# Designing a minibinder for a Lactobacillaceae helix-turn-helix protein

The target was a helix-turn-helix type 11 domain-containing protein from Lactobacillaceae: MSQYQNKRMTKDERRLIEFLPKGSERPRPLKELSKLLYGDAESNNTRKTRRIINSLVINYEIPVGSKHNRPNGYFLITNEAERQTALKTLDAQSADLINRAAHLQKASFWR

The starting design was an 86-residue minibinder: MEISDEEYDRLLEAIKRQARQFKEAIKNGENPLELLIALAALGSGMIRLARDSNIDPRIRRLFTKAAISAFELIQDYLDDLEEEEQ

A model of the two together, with the target as the first chain:
Amino acid sequence: MSQYQNKRMTKDERRLIEFLPKGSERPRPLKELSKLLYGDAESNNTRKTRRIINSLVINYEIPVGSKHNRPNGYFLITNEAERQTALKTLDAQSADLINRAAHLQKASFWR
Amino acid sequence: MEISDEEYDRLLEAIKRQARQFKEAIKNGENPLELLIALAALGSGMIRLARDSNIDPRIRRLFTKAAISAFELIQDYLDDLEEEEQ
Repeated sequence: MSQYQNKRMTKDERRLIEFLPKGSERPRPLKELSKLLYGDAESNNTRKTRRIINSLVINYEIPVGSKHNRPNGYFLITNEAERQTALKTLDAQSADLINRAAHLQKASFWR
Repeated sequence: MEISDEEYDRLLEAIKRQARQFKEAIKNGENPLELLIALAALGSGMIRLARDSNIDPRIRRLFTKAAISAFELIQDYLDDLEEEEQ
């Protein structure tokens, strides 16, 4: 019995789990997951797909990770090395978010 | 390192409260981009702790979840702003 049996997953959450490869050898990019879920990779659907991936981790403690090295994409973590890779990817995301925010702050200043 | 269930629950509730306070401050704040930068830096610190094998595994998982939640909030906010500029 899984510990998440006492929680309700949405239909999209259940479907996304089925599309996530086990391990980091053949990860699935966000746009591919969006196409599988919603039929396209338009911005609104890729944003929805990302929210579902995050919910699997936050609400259901499913070990979804990602990597930026080729091939890039999302996967189910199967070992500690993959977990460390996923954590490094998250840390790199923080730097990207800081840079985006700083750029927008400078643009707002010049307006 | 180990922590009690009571200590874990207090930490979890403190993180949830802080997340709500950040959301409210960003909506109501005069300069939300400074708050987002601070939140991203906090998330980076939590990820570094989540990588530390000397820390209790429950805390490491909690920090990972908190960081993902923080980055999602920041990314959504920034994505919305960038779309408005187009």

The target's site was largely helical. It combined a mostly nonpolar stretch (Leu87, Leu90, Leu97, Ile98, Ala101 and Leu104) with a basic patch (Arg47, Arg50, Arg51 and Arg100), and the binder faced it with helices 2 and 3.

All structures and outcomes here came from a predictive model, so real binding may differ. Substitutions were made in the binder, and each step was compared with the working design, the best up to that point.

## Step 1: Ile37Phe/Ser69Asp/Gln75Tyr

Ile37, in helix 2, rested on target Ala101. In helix 3, Ser69 grazed target Ile58, while Gln75 lay against target Arg50 and Leu97 and hydrogen-bonded to Gln93. The result was a large predicted loss, and the starting design stayed. No reliable complex emerged, perhaps because the new rings crowded the interface.

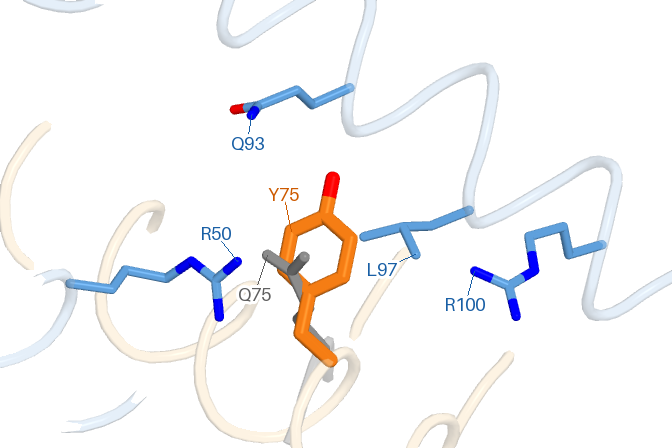
Gln75Tyr near target Arg50, Gln93, Leu97 and Arg100, with the old side chain gray, the new one orange and target residues blue. The close-ups each come from a single predicted structure, whose polar contacts are dashed; the text goes by what most predictions agree on, which may be fewer bonds.

## Step 2: Glu72Tyr/Asp76Tyr

In helix 3, Glu72 hydrogen-bonded to target Asn54, and Asp76 formed salt bridges with target Arg47 and Arg51. Predicted affinity decreased sharply, so the pair was dropped. Tyr76 lay against the arginines without offsetting their charge, and Tyr72 reached target Ile53, Val64 and Ser66. Binder Ser44 also lost its bond to target Asp91, suggesting that the rings displaced the binder.

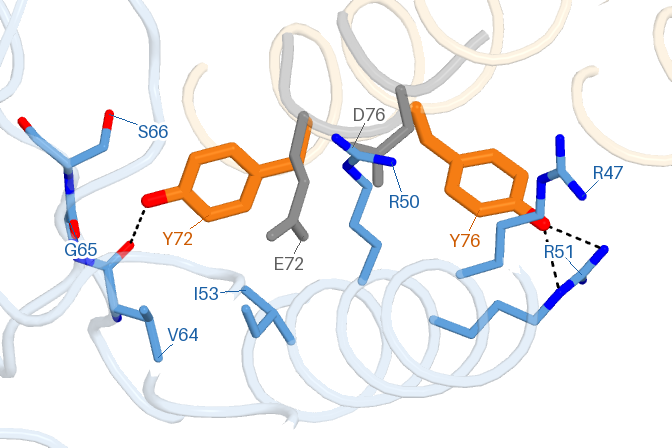
Glu72Tyr/Asp76Tyr near target Arg47, Arg51, Ile53 and Ser66, with the old binder overlaid on the new pose.

## Step 3: Ala50Trp/Gln75Asp

Ala50, in helix 2, touched target Leu87 and made a backbone hydrogen bond to target Arg83. Gln75 bonded to target Gln93. This variant scored far below the working design and was discarded. It had no dependable pose. Tryptophan may have been too large, or aspartate too short to replace glutamine.

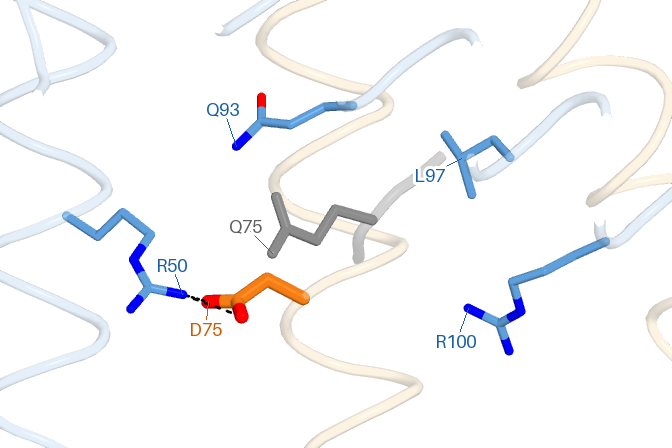
Gln75Asp near target Arg50, Gln93, Leu97 and Arg100.

## Step 4: Glu34Asp/Leu36Ile/Glu85Met

In helix 2, Glu34 brushed target Gln105 and Leu36 had no lasting contact. Glu85, late in helix 3, paired with target Arg111. Together the substitutions were predicted to boost binding, and this became the working design.

Asp34 made no stable contact, but Ile36 met target Ala101 and Met85 met target Leu104. Binder Asn31 also gained a hydrogen bond to target Gln105. The new nonpolar packing plausibly outweighed an exposed salt bridge, though no substitution was tested alone.

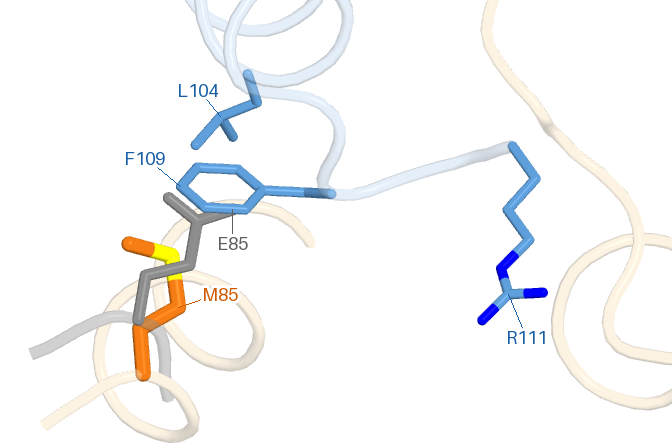
Glu85Met near target Leu104, Phe109 and Arg111.

## Step 5: Ser44Asn/Asp76Trp

Ser44, in helix 2, hydrogen-bonded to target Asp91, while Asp76 paired with target Arg47 and Arg51. A large predicted loss ruled the variant out. Asn44 kept its bond and added one to target Ser94, whereas Trp76 merely leaned on the arginines. Replacing the short acid seemed the likelier cause.

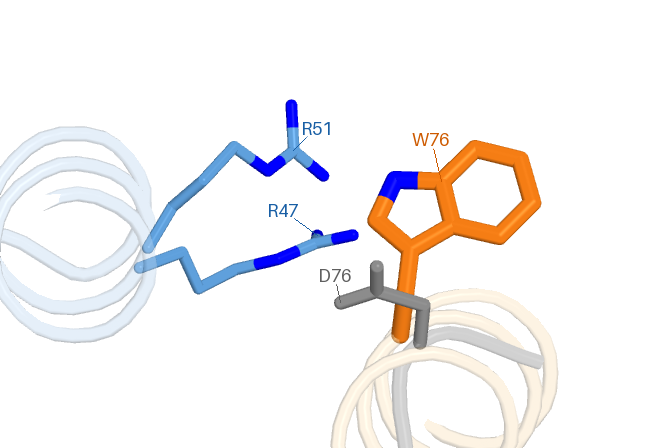
Asp76Trp beside target Arg47 and Arg51.

## Step 6: Arg51Ser/Glu72Ser

Binder Arg51, in helix 2, bonded to target Gln84 and lay against Leu87 and the like-charged Lys88. Glu72 bonded to target Asn54. Predicted affinity was about the same, and the working design stood. Ser51 retained a backbone bond to Gln84 and Ser72 still bonded to Asn54, so neither long side chain appeared essential.

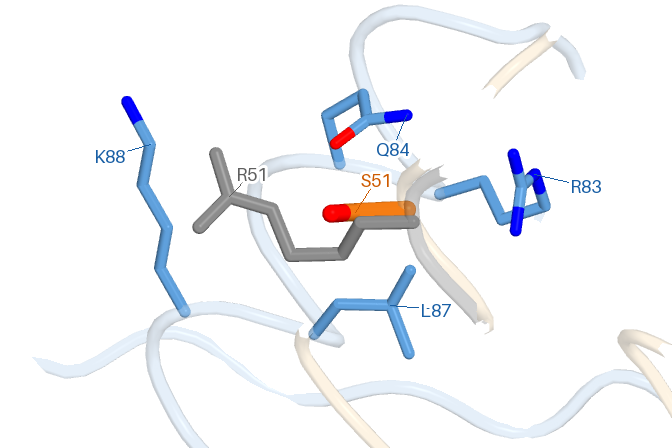
Arg51Ser near target Arg83, Gln84, Leu87 and Lys88.

## Step 7: Ile36Lys/Phe71Trp

Ile36 touched target Ala101, and Phe71, in helix 3, nestled among target Leu90, Gln93, Ser94 and Leu97. The pair was expected to reduce affinity greatly and was rejected. The model found no convincing arrangement. Tryptophan may have overfilled the space, or lysine may have brought charge onto a nonpolar surface.

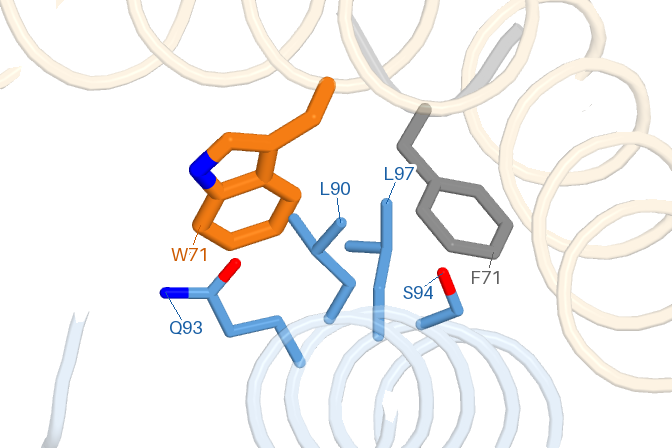
Phe71Trp among target Leu90, Gln93, Ser94 and Leu97.

## Step 8: Arg61Lys/Glu82Asp

In helix 3, binder Arg61 paired with target Glu61, while Glu82 paired with target Arg100 and touched Leu104. The variant scored level with the working design and was not adopted. Both salt bridges survived, although Asp82 left Leu104. Charge probably mattered more here than exact shape.

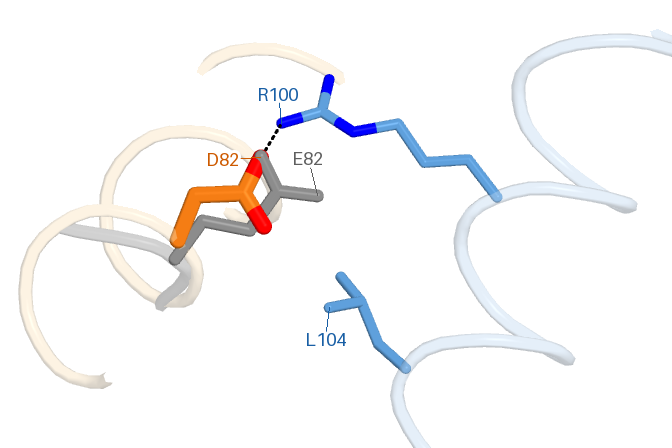
Glu82Asp near target Arg100 and Leu104.

## Step 9: Pro32Gly/Asp76Glu/Leu78Tyr

Pro32, early in helix 2, had no persistent contact. Asp76 paired with target Arg47 and Arg51, and Leu78, in helix 3, lay on target Arg100, Ala101 and Leu104. Predicted affinity decreased steeply, and none of the substitutions was kept.

Glu76 preserved the salt bridges, and Tyr78 bonded to the target backbone at Leu97 and Ala101. However, binder Asn31, Ile36 and Ile37 lost contacts. The larger ring or the flexible glycine may have unsettled that end of helix 2.

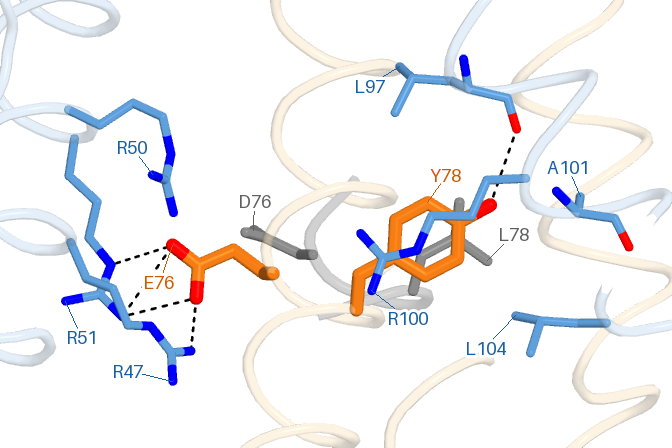
Leu78Tyr and Asp76Glu near target Arg47, Arg51, Leu97, Arg100, Ala101 and Leu104.

## Step 10: Ile37Val/Phe71Gln/Ile74Arg

Ile37 touched target Ile98, while Phe71 and its helix 3 neighbor Ile74 shared target Leu97. Scoring far below the working design, this variant was set aside. It could not be placed with confidence, probably because polar groups had entered the hydrophobic center of the interface.

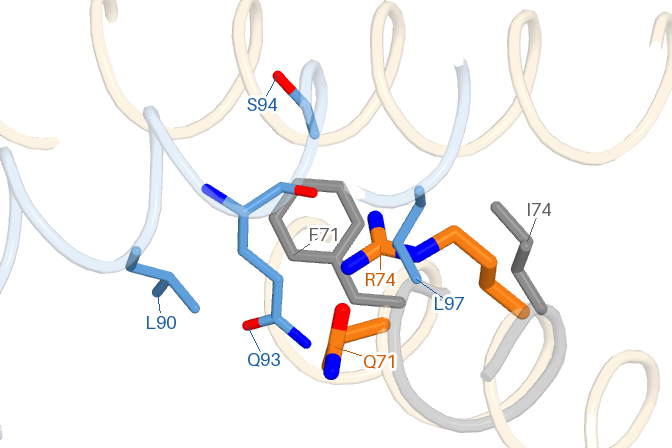
Phe71Gln/Ile74Arg near target Leu90, Gln93, Ser94 and Leu97, with the variant overlaid on the earlier pose.

## Step 11: Gln75Tyr/Glu82Gln

Gln75 hydrogen-bonded to target Gln93, and Glu82 formed a salt bridge with target Arg100. The substitutions were predicted to diminish binding greatly and went no further. Tyr75 still lay on target Arg50 and Leu97 but lost the Gln93 bond, while Gln82 offered Arg100 only a neutral hydrogen bond. Either change could have contributed, though every replacement of Gln75 had accompanied a large predicted loss.

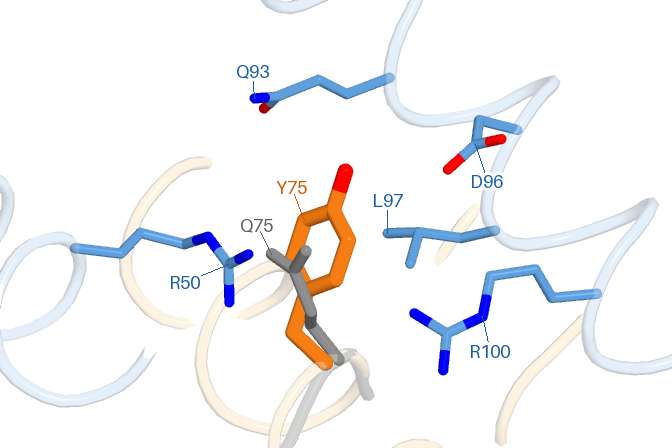
Gln75Tyr near target Arg50, Gln93, Asp96, Leu97 and Arg100.

## Step 12: Asn31Val/Leu35Glu/Ile36Ala

Asn31, in the loop before helix 2, bonded to target Gln105. Leu35 had no regular partner, and Ile36 touched target Ala101. Little change in affinity was predicted, so the working design remained. None of the new residues held a contact. This edge was apparently forgiving, or new contacts from binder Tyr8 and Lys16 to target Glu61 and Asn59 compensated.

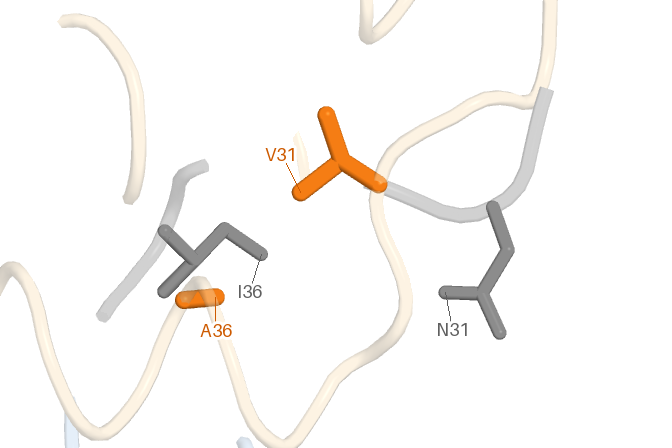
Asn31Val and Ile36Ala, with the old binder overlaid on the new pose and no target residue near enough to draw.

## Step 13: Arg51Ala/Leu81Ala

Binder Arg51 bonded to target Gln84 and sat near target Lys88, while Leu81, in helix 3, touched target Leu104. Predicted affinity increased, and the pair was carried into the working design.

Ala51 kept the backbone bond to Gln84 without the repulsion from Lys88. Binder Ala81 and Glu84 now met target Phe109. Since removing the arginine in step 6 had brought no predicted gain, the fit against Phe109 was an attractive explanation, but an unproven one.

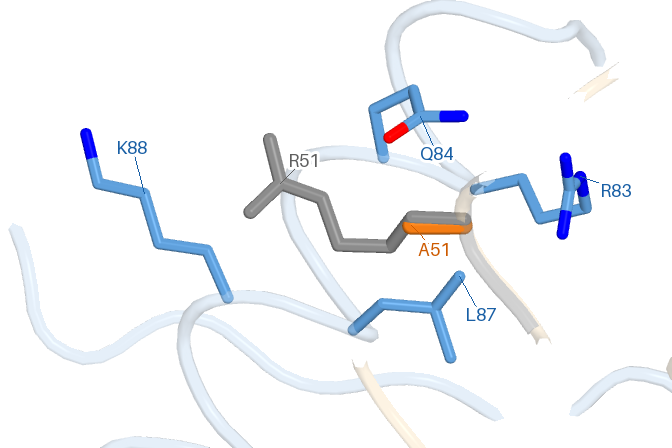
Arg51Ala near target Arg83, Gln84, Leu87 and Lys88.

## Step 14: Ala50Thr/Arg60Ser

Ala50 sat against target Leu87 and Arg83, and Arg60, in helix 3, lay near that same arginine. The outcome was a large predicted loss, and the pair was abandoned. No trustworthy pose remained. Removing a like charge would ordinarily help, so suspicion fell on the branched threonine, echoing the tryptophan of step 3.

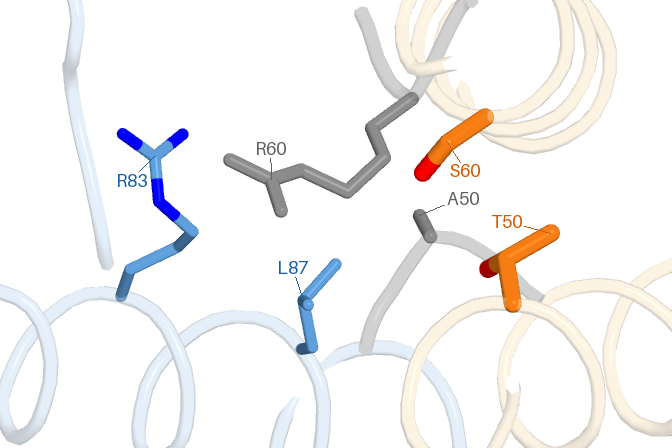
Ala50Thr/Arg60Ser near target Arg83 and Leu87.

## Step 15: Phe71Val/Tyr77Phe

Phe71 contacted target Leu90, Gln93, Ser94 and Leu97, while Tyr77, in helix 3, lay against target Trp110 and hydrogen-bonded to it. These substitutions were expected to reduce affinity sharply and were not retained. Val71 reached only the leucines, and Phe77 lost the hydrogen bond. Alongside steps 7 and 10, this suggested that position 71 suited phenylalanine's particular size and nonpolar character.

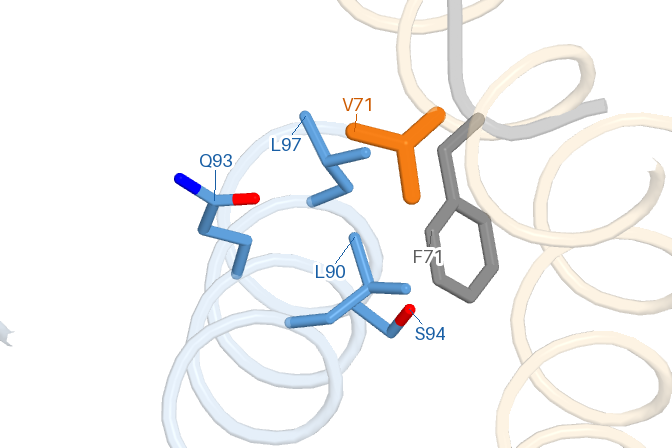
Phe71Val among target Leu90, Gln93, Ser94 and Leu97.

## Step 16: Arg48Lys/Glu83Gln/Glu84Leu

Arg48, in helix 2, paired with target Asp91. In helix 3, Glu83 bonded to target Ser43 and Arg47, and Glu84 touched target Phe109. Predicted affinity held roughly steady, leaving the working design in place. Lys48 kept the salt bridge, while Gln83 and Leu84 only skimmed Arg47 and Phe109. The original glutamates probably contributed little.

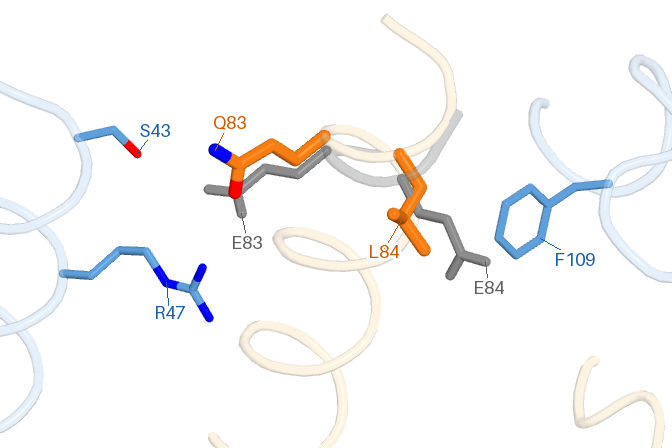
Glu83Gln/Glu84Leu near target Ser43, Arg47 and Phe109.

## Step 17: Ser44Arg/Glu83Asp

Ser44 bonded to target Asp91, and Glu83 to target Ser43 and Arg47. The variant scored about even with the working design and did not replace it. Arg44 formed a salt bridge with Asp91, and Asp83 kept the one with Arg47. Binder Ala40 lost its contacts with target Ser94, which may have canceled any benefit.

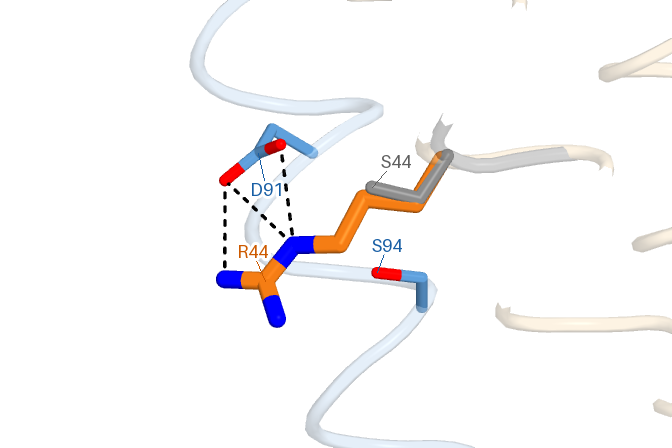
Ser44Arg beside target Asp91 and Ser94.

## The final design

The best design came from step 13. It carried Glu34Asp/Leu36Ile/Arg51Ala/Leu81Ala/Glu85Met, scored above the start and had a confidently predicted interface.

Its sequence was: MEISDEEYDRLLEAIKRQARQFKEAIKNGENPLDLIIALAALGSGMIRLAADSNIDPRIRRLFTKAAISAFELIQDYLDDAEEEMQ

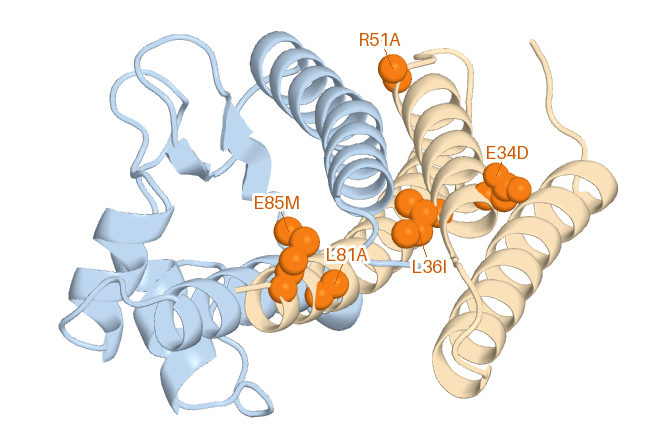
The final complex, with the target pale blue, the binder pale orange and side chains that differ from the start as orange spheres.

## What this target wants from a binder

Because substitutions came in groups, preferences at single positions remained inferences. The predictions favored a closely fitted nonpolar center, with binder Phe71, Ile74 and Leu78 along target Leu90, Leu97 and Ala101, and a small Ala50 against target Leu87. Beside it, they favored Gln75 bonding to target Gln93, and binder acids at 76, 79 and 82 facing the target's arginines.

Toward the target's C-terminus, the best model placed binder Ala81 and Met85 against target Phe109, and binder Tyr77 against target Trp110. Binder positions 44, 48, 51, 61, 83 and 84 tolerated some variation. The predictions argued against added bulk at 50, aromatic rings at 75, 76 or 78, resizing Phe71, and polar side chains at 71 and 74.